The binder covered a mostly helical surface of a bacterial OsmC-like hydroperoxide resistance protein, where exposed leucine, tyrosine and proline side chains lay among arginines and lysines. Every structure was a model, and calculation rather than experiment decided whether an edit strengthened, weakened or maintained binding.

Target sequence: MMRWGRSMTIQATWKPSQGNSICQLTNGTAAWQADLDASAGGDTRYPNPHDLLDSALAACTTLTLQLYAKRKGYPITEVHVSVGHEEANGTYTMQREVKVSGDLSPQILEDLLRVANRCPVHKTLSGQFSIQTSLA

Starting binder, a three-helix protein of 68 residues: GSPTLTLSDEEARLYLEWLAYFAAAFANNGEFTEEDRRLFNEFKEAVENGDPRADELLDRLMERMFGS

Structure prediction before any mutation:
């Protein structure tokens, strides 16, 4: 339901009391943190912004596979998704590895792989982006 | 062919939220046809009304969106 629940805006806030670079994030109900990586002076305890970008694909793939398999009655016991990336020549290449556990036939595994490529964040990342900036 | 499970009201709302997320992403690039929109709206109405047709409509919608 695109308009069933609350509309959430991601808020990101830094203040001096938080430290040098720790950023507090919320969507109105959940809270998490981000930082820079160690090479930029950050604390490796928190994901950096590109970790968050990769995590969106990982989470979307995991949720899509789990919900699809549940409806199909596939006997999965675990879904594990890893996403990494490389940047070169203006291209951000994401490498996604999917592991699905359970007593699964080759036909079921093939179906799940096909479905992994159709998750909503995959579609979004494959499309055009427009970023509009304003001062409040 | 895989088995189809009977939906509870909670499950029906969960799948409706999930597929609405798909509809938003797919509409951006024209992969969400008028027939897909009609089917989605039928499913949404069935879920909102507690209509047992939600089971069948979910399966039809998943076939349209995933192609299987």
């Amino acid at each position: 339901m695109m308009r069933w629940g609350r509309s959430m805006t991601i808020q990101a806030t830094w203040k001096p009391s938080q430290g040098n670079s720790i950023c507090q994030l919320t969507n109105g109900t959940a809270a998490w943190q981000a930082d820079l990586d160690a090479s930029a002076g950050g604390d490796t305890r928190y994901p950096n912004p590109h970790d968050l970008l990769d995590s969106a694909l990982a989470a979307c793939t995991t949720l899509t596979l789990q919900l699809y398999a549940k409806r199909k009655g596939y006997p999965i016991t675990e879904v594990h998704v890893s996403v990494g990336h490389e940047e070169a020549n203006g291209t951000y290449t994401m490498q996604r590895e999917v592991k699905v556990s359970g007593d699964l036939s080759p036909q079921i595994l093939e179906d799940l792989l096909r479905v992994a490529n159709r998750c909503p964040v995959h579609k979004t990342l494959s499309g055009q982006f427009s970023i509009q900036t304003s001062l409040a | 062919g895989s088995p189809t499970l009977t939906l509870s009201d909670e499950e029906a709302r969960l799948y409706l939220e999930w597929l609405a997320y798909f509809a938003a992403a797919f509409a951006n690039n024209g992969e969400f046809t008028e027939e897909d929109r009609r089917l989605f709206n039928e499913f949404k109405e069935a879920v909102e009304n507690g209509d047992p047709r939600a089971d069948e409509l979910l399966d039809r919608l998943m076939e349209r969106m995933f192609g299987s």

The binder's first helix ran from the target's Leu67 and Arg71 toward its Pro120 and Lys123. The third helix lay alongside, against the target's Tyr68, Arg71 and Arg118.

## Candidate 1

L16M/A25E was computed to be about neutral relative to the starting design and was not kept. Binder position 16, in the first helix, had no steady target contact as leucine or methionine. Farther along, Glu25 lay against the target's Pro120 as alanine had, and added a hydrogen bond to Thr124. That bond may have only repaid the cost of drawing a carboxylate out of water.

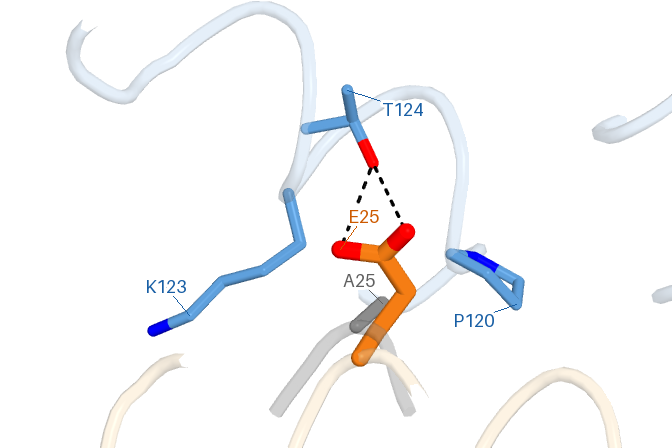
A25E is shown near the target's Pro120, Lys123 and Thr124, with the old side chain gray, the new one orange and target residues blue. Each close-up shows one of several predicted models, with close polar atoms joined by dashes; the discussion ignores those that don't recur across predictions.

## Candidate 2

Y21M was computed to be strongly favorable and became the best design so far. Both side chains rested on the target's Pro120, but flexible methionine probably fitted that nonpolar ring better than rigid tyrosine did. Nearby, binder Ala25 gained contact with the target's Lys123, while binder Leu14 and Phe22 lost touch with the target's Leu67 and Cys119, respectively.

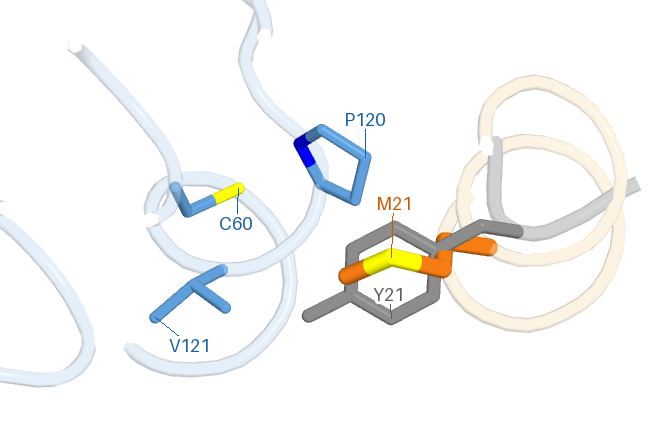
Y21M is shown with the target's Cys60, Pro120 and Val121.

## Candidate 3

The next pair, F26K/E31M, was computed to be unfavorable and was dropped. Binder Phe26 had leaned on the target's Arg118 and Lys123, whereas lysine found no steady partner among these like charges. In the following loop, Met31 only grazed the target's Lys123, with which glutamate had formed a salt bridge. Either loss could have been responsible.

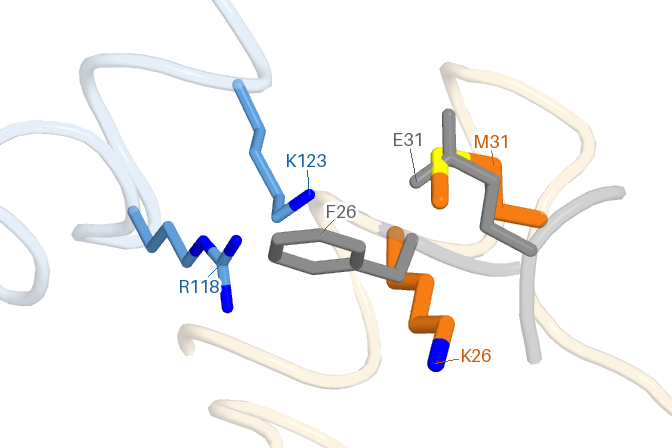
F26K/E31M is shown beside the target's Arg118 and Lys123.

## Candidate 4

F26Y/S68Q, computed to be favorable, became the best design so far. Binder Tyr26 kept the ring against the target's Arg118 and Lys123 and added a hydrogen bond to the Arg118 backbone. At the binder's C-terminus, the longer Gln68 settled against the target's Arg114, which serine had scarcely reached. Both changes plausibly helped, but neither was tested alone.

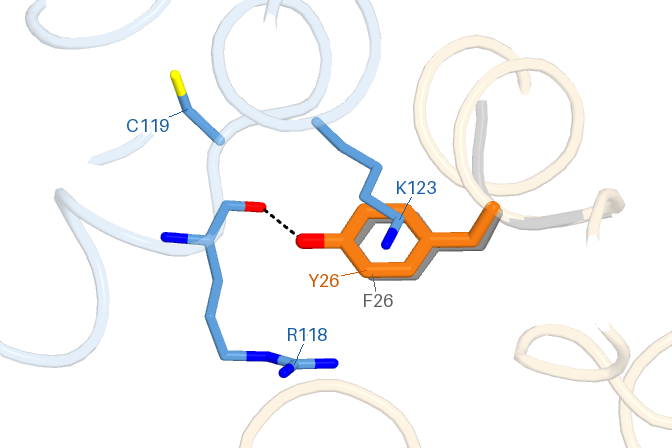
F26Y is shown with the target's Arg118, Cys119 and Lys123.

## Candidate 5

D9A/M21Y/F22H was computed to be strongly unfavorable and was discarded. Binder position 9 stayed clear of the target. Restoring Tyr21 against the target's Pro120 undid the edit from candidate 2, which probably explained part of the decline. Binder His22, smaller and more polar than phenylalanine, still touched Pro120 but exchanged packing on the target's Arg118 for a hydrogen bond to its backbone.

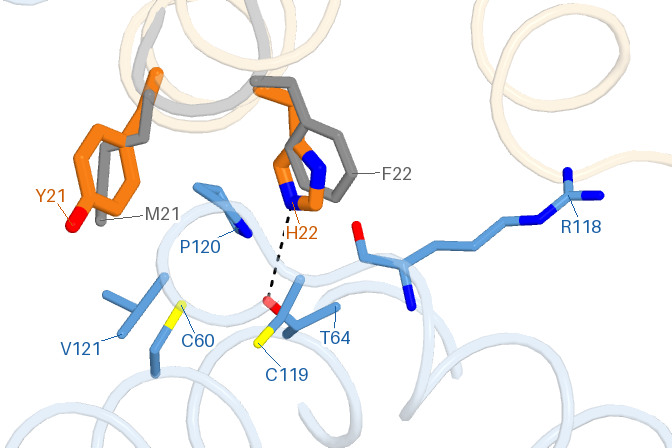
M21Y/F22H is shown among target residues including Thr64, Arg118, Cys119 and Pro120.

## Candidate 6

For S8T, the computed effect was negligible, and serine stayed. Neither residue made steady target contact from this loop just before the binder's first helix, so the extra methyl group apparently had little to act on.

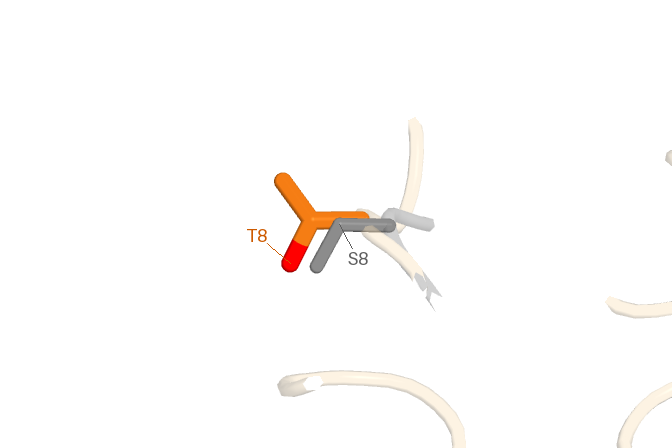
S8T is shown with no target residue close enough to be drawn.

## Candidate 7

L5F/W18F/D59S was computed to be unfavorable and was set aside. Binder Phe18 still touched the target's Thr64 and Leu67, but lost tryptophan's reach to Tyr68 and, lacking a ring NH, its hydrogen bond to Thr64. Around the target's Arg71, binder position 5 lost its backbone hydrogen bond, and Ser59 offered a hydrogen bond in place of a salt bridge. Binder Asp55 picked up a salt bridge to that arginine, apparently without making up for the combined losses.

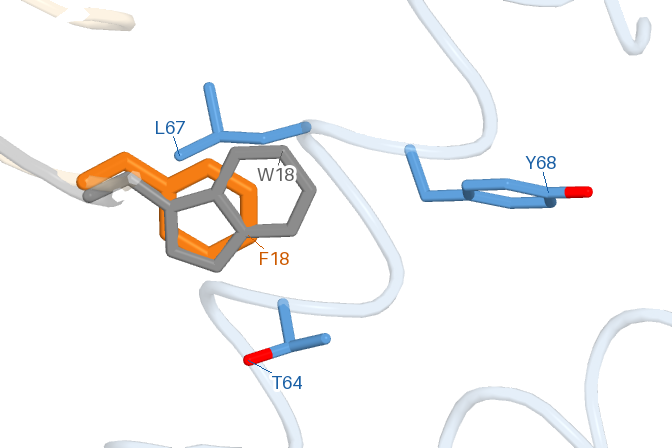
W18F is shown against the target's Thr64, Leu67 and Tyr68.

## Candidate 8

On its own, F22Y was computed to be unfavorable, so phenylalanine remained. Binder Tyr22 kept contact with the target's Pro120 but hydrogen-bonded to Arg118 instead of packing against it. Histidine had made a similar trade, suggesting that a wholly nonpolar ring suited this spot better than a polar one.

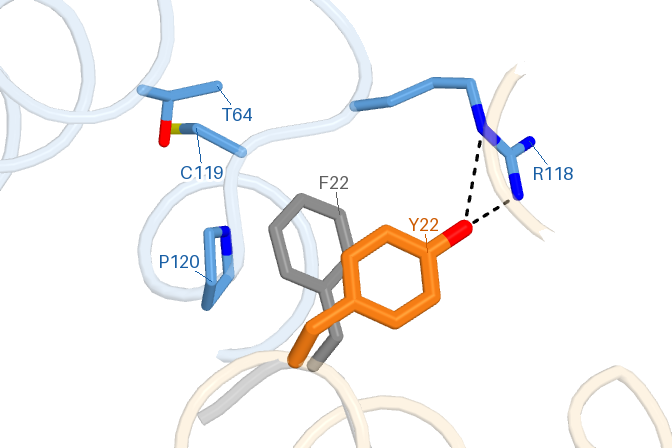
F22Y is shown with the target's Thr64, Arg118, Cys119 and Pro120.

## Candidate 9

L5K/N28A/D55A was computed to be favorable and was carried forward as the best design so far. Binder positions 5 and 55 kept their backbone hydrogen bonds to the target's Arg71, and position 28 still made no steady contact. Elsewhere, binder Thr6 gained a backbone hydrogen bond to Arg71, and binder Asn29 regained contact with the target's Lys123. Alanine may also have steadied the binder's helices, but the edited residues' own contacts did not explain the gain.

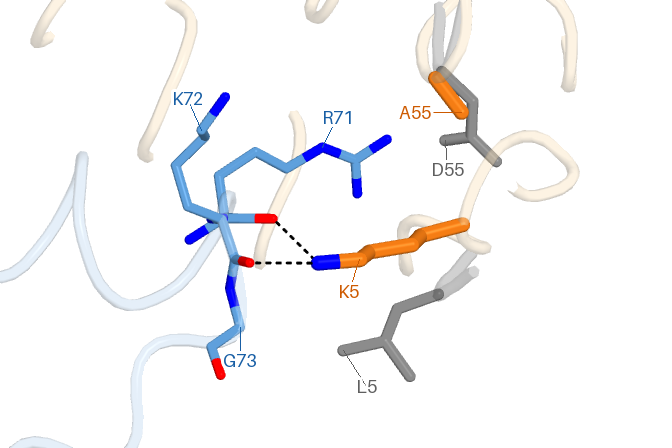
L5K/D55A is shown near the target's Arg71, Lys72 and Gly73.

## Candidate 10

Two edits in the third helix, L58F/M62L, were computed to be unfavorable and were not retained. Both binder positions still pressed on the target's Arg71, but Leu62 lost methionine's contact with the target's Tyr68. The shorter reach of leucine, the bulk of Phe58, or both could have worsened the fit.

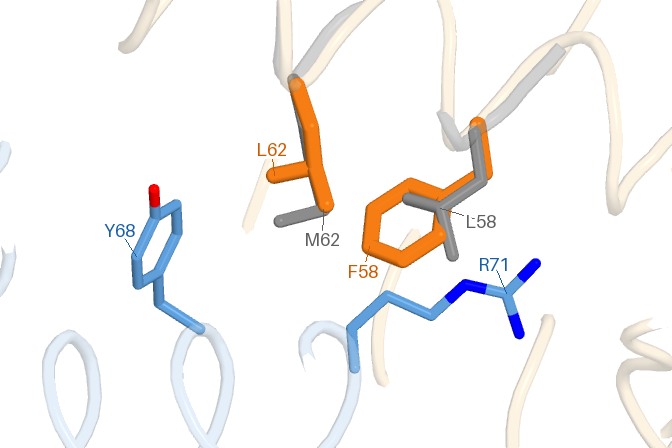
L58F/M62L is shown beside the target's Tyr68 and Arg71.

## Candidate 11

A23W/A25E/F66D was computed to be highly unfavorable and was abandoned. The binder shifted on the target. Binder Phe66 had nestled against the target's Tyr68, Val115 and Arg118; aspartate gave this up for a salt bridge to Arg114, close to the like-charged Asp111. Binder Trp23 lost alanine's contact with the target's Trp4, while Glu25 again hydrogen-bonded to the target's Thr124. Since A25E had been tolerated in candidate 1, the other edits were likelier causes.

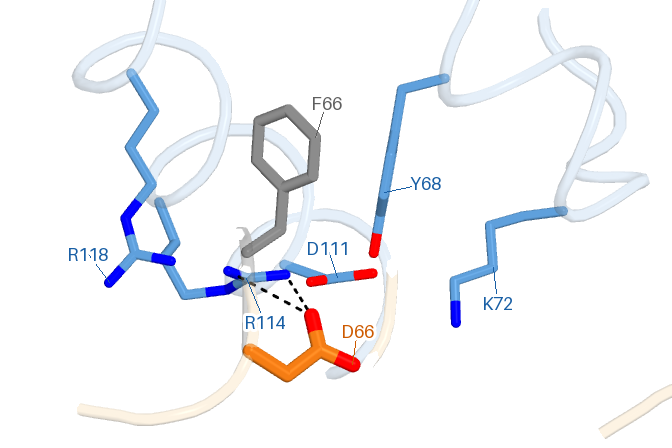
F66D is shown with the target's Tyr68, Asp111, Arg114 and Arg118, with the old binder laid onto the new pose.

## Candidate 12

A24E/M65F came out roughly neutral in the calculation and was not adopted. Binder Glu24 lost alanine's contact with the target's Trp4 and only brushed Arg3. The backbone of binder Phe65 hydrogen-bonded to the target's Arg118, while binder Tyr26 lost its bond to that residue's backbone, so gains and losses may have canceled.

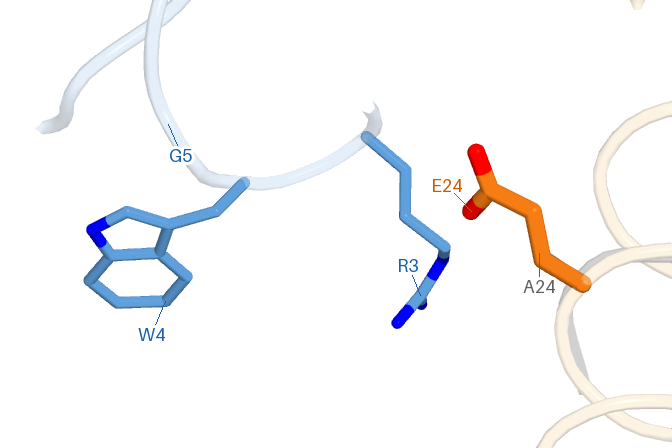
A24E is shown near the target's Arg3, Trp4 and Gly5.

## Candidate 13

The single edit L58Y was computed to be strongly unfavorable, and leucine stayed. Tyrosine still lay against the target's Arg71, but contacts from the first helix suffered. Binder Glu11 lost its salt bridge to the target's Lys70, and binder Tyr15 lost its hydrogen bonds to the target backbone at Leu67 and Arg71. A ring probably crowded this region, which would also fit the result with Phe58 in candidate 10.

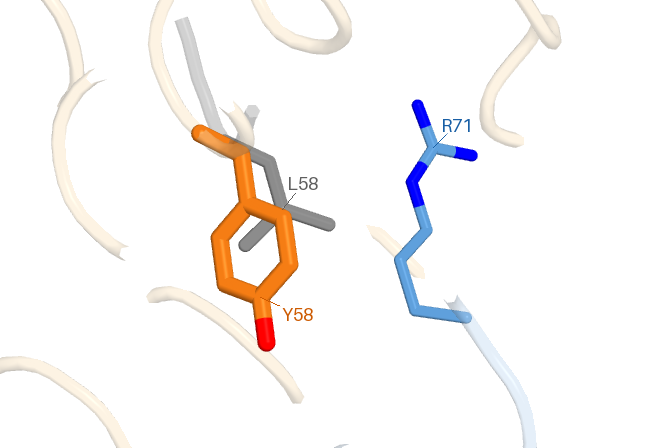
L58Y is shown against the target's Arg71.

## Candidate 14

Computed binding hardly moved with L14I/A20K/K44Q, and the edits were not kept. Binder Ile14 preserved leucine's nonpolar contact with the target's Leu67. The other sites were peripheral: binder position 20 skimmed the target's Trp4 before and after, and position 44, in the second helix, lost only a faint contact with the target's Met2.

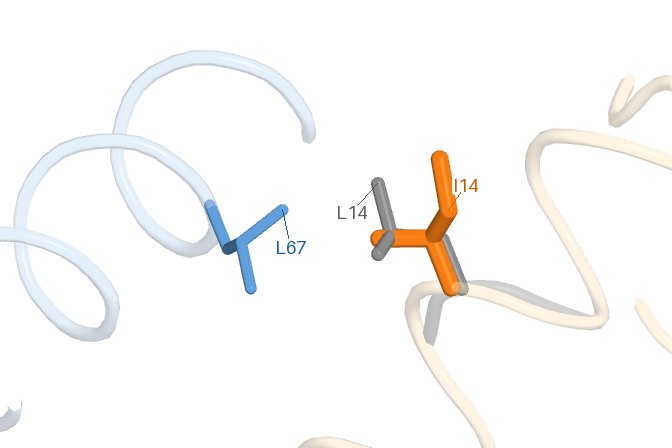
L14I is shown beside the target's Leu67.

## Candidate 15

L14T/E31D/G67D was likewise computed to be about neutral, leaving the best design so far unchanged. Binder Thr14 still touched the target's Leu67, and Asp31 kept the salt bridge to the target's Lys123. In the binder's tail, Asp67 gained a salt bridge to the target's Arg114 but approached its Asp111, so repulsion may have offset attraction.

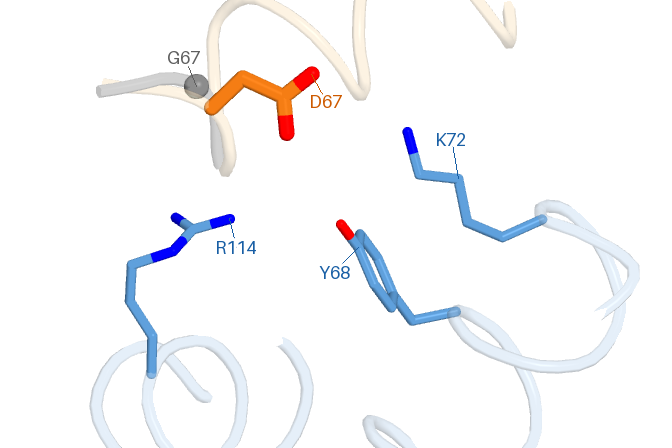
G67D is shown with the target's Tyr68, Lys72 and Arg114.

## Candidate 16

With E31D/M65F, the computed outcome was essentially level, and neither edit was carried forward. Binder Asp31 again paired with the target's Lys123, suggesting that either acidic side chain could serve. As in candidate 12, binder Phe65 gained a backbone hydrogen bond to the target's Arg118 while binder Tyr26 lost its bond.

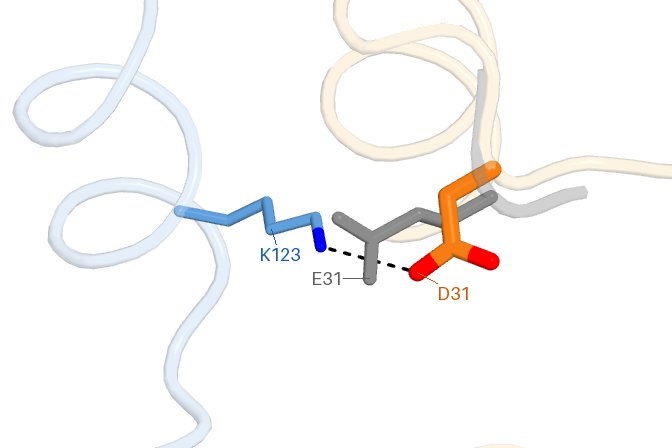
E31D is shown next to the target's Lys123.

## Candidate 17

W18V was computed to be strongly unfavorable and was dropped. Binder Trp18 had spanned the target's Thr64, Leu67 and Tyr68 and hydrogen-bonded to Thr64, whereas valine reached only Leu67. Together with the partial loss of contact for phenylalanine, this suggested that the site needed a broad ring and perhaps its NH as well.

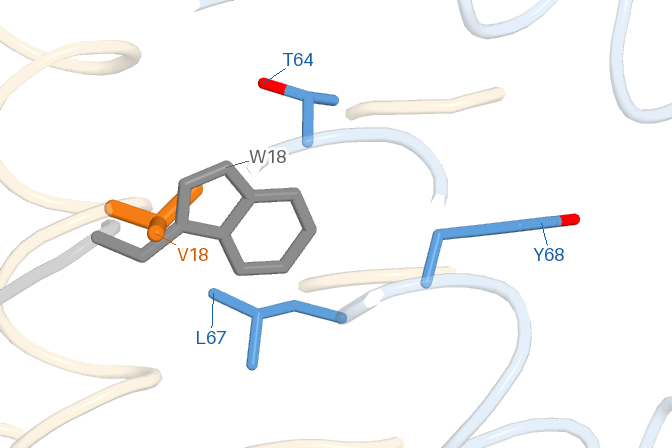
W18V is shown with the target's Thr64, Leu67 and Tyr68.

## What the predictions favored

Candidate 9 was the best overall, combining Y21M, F26Y/S68Q and L5K/N28A/D55A. Its interface was confidently modelled, and together its edits were computed to be strongly favorable relative to the start.

Final binder sequence: GSPTKTLSDEEARLYLEWLAMFAAAYAANGEFTEEDRRLFNEFKEAVENGDPRAAELLDRLMERMFGQ

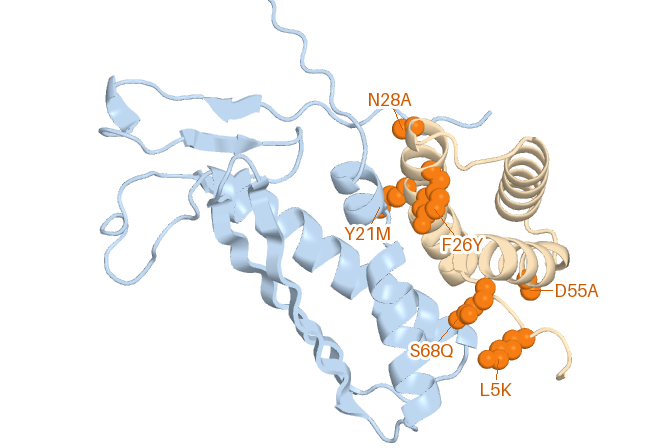
The final complex is shown with the target pale blue, the binder pale orange and side chains that differ from the start as orange spheres.

The predictions favored a closely fitted, largely nonpolar center. Single edits gave the clearest evidence: binder position 18 needed tryptophan's breadth over the target's Thr64, Leu67 and Tyr68, while methionine at 21 and phenylalanine at 22 suited the target's Pro120 better than tyrosine did. At binder position 58, leucine suited the target's Arg71. Grouped edits suggested, less firmly, keeping binder Met62 and Phe66 against the target's Tyr68 and placing Tyr26 between its Arg118 and Lys123.

Around that center, the favored models paired binder acids at 11, 31 and 59 with the target's Lys70, Lys123 and Arg71, respectively, and kept binder Tyr15 bonded to the target backbone. The predictions argued against shrinking binder position 18, putting polar rings at 22, crowding 58 with an aromatic, or trading nonpolar packing for a charge, particularly near the target's Asp111.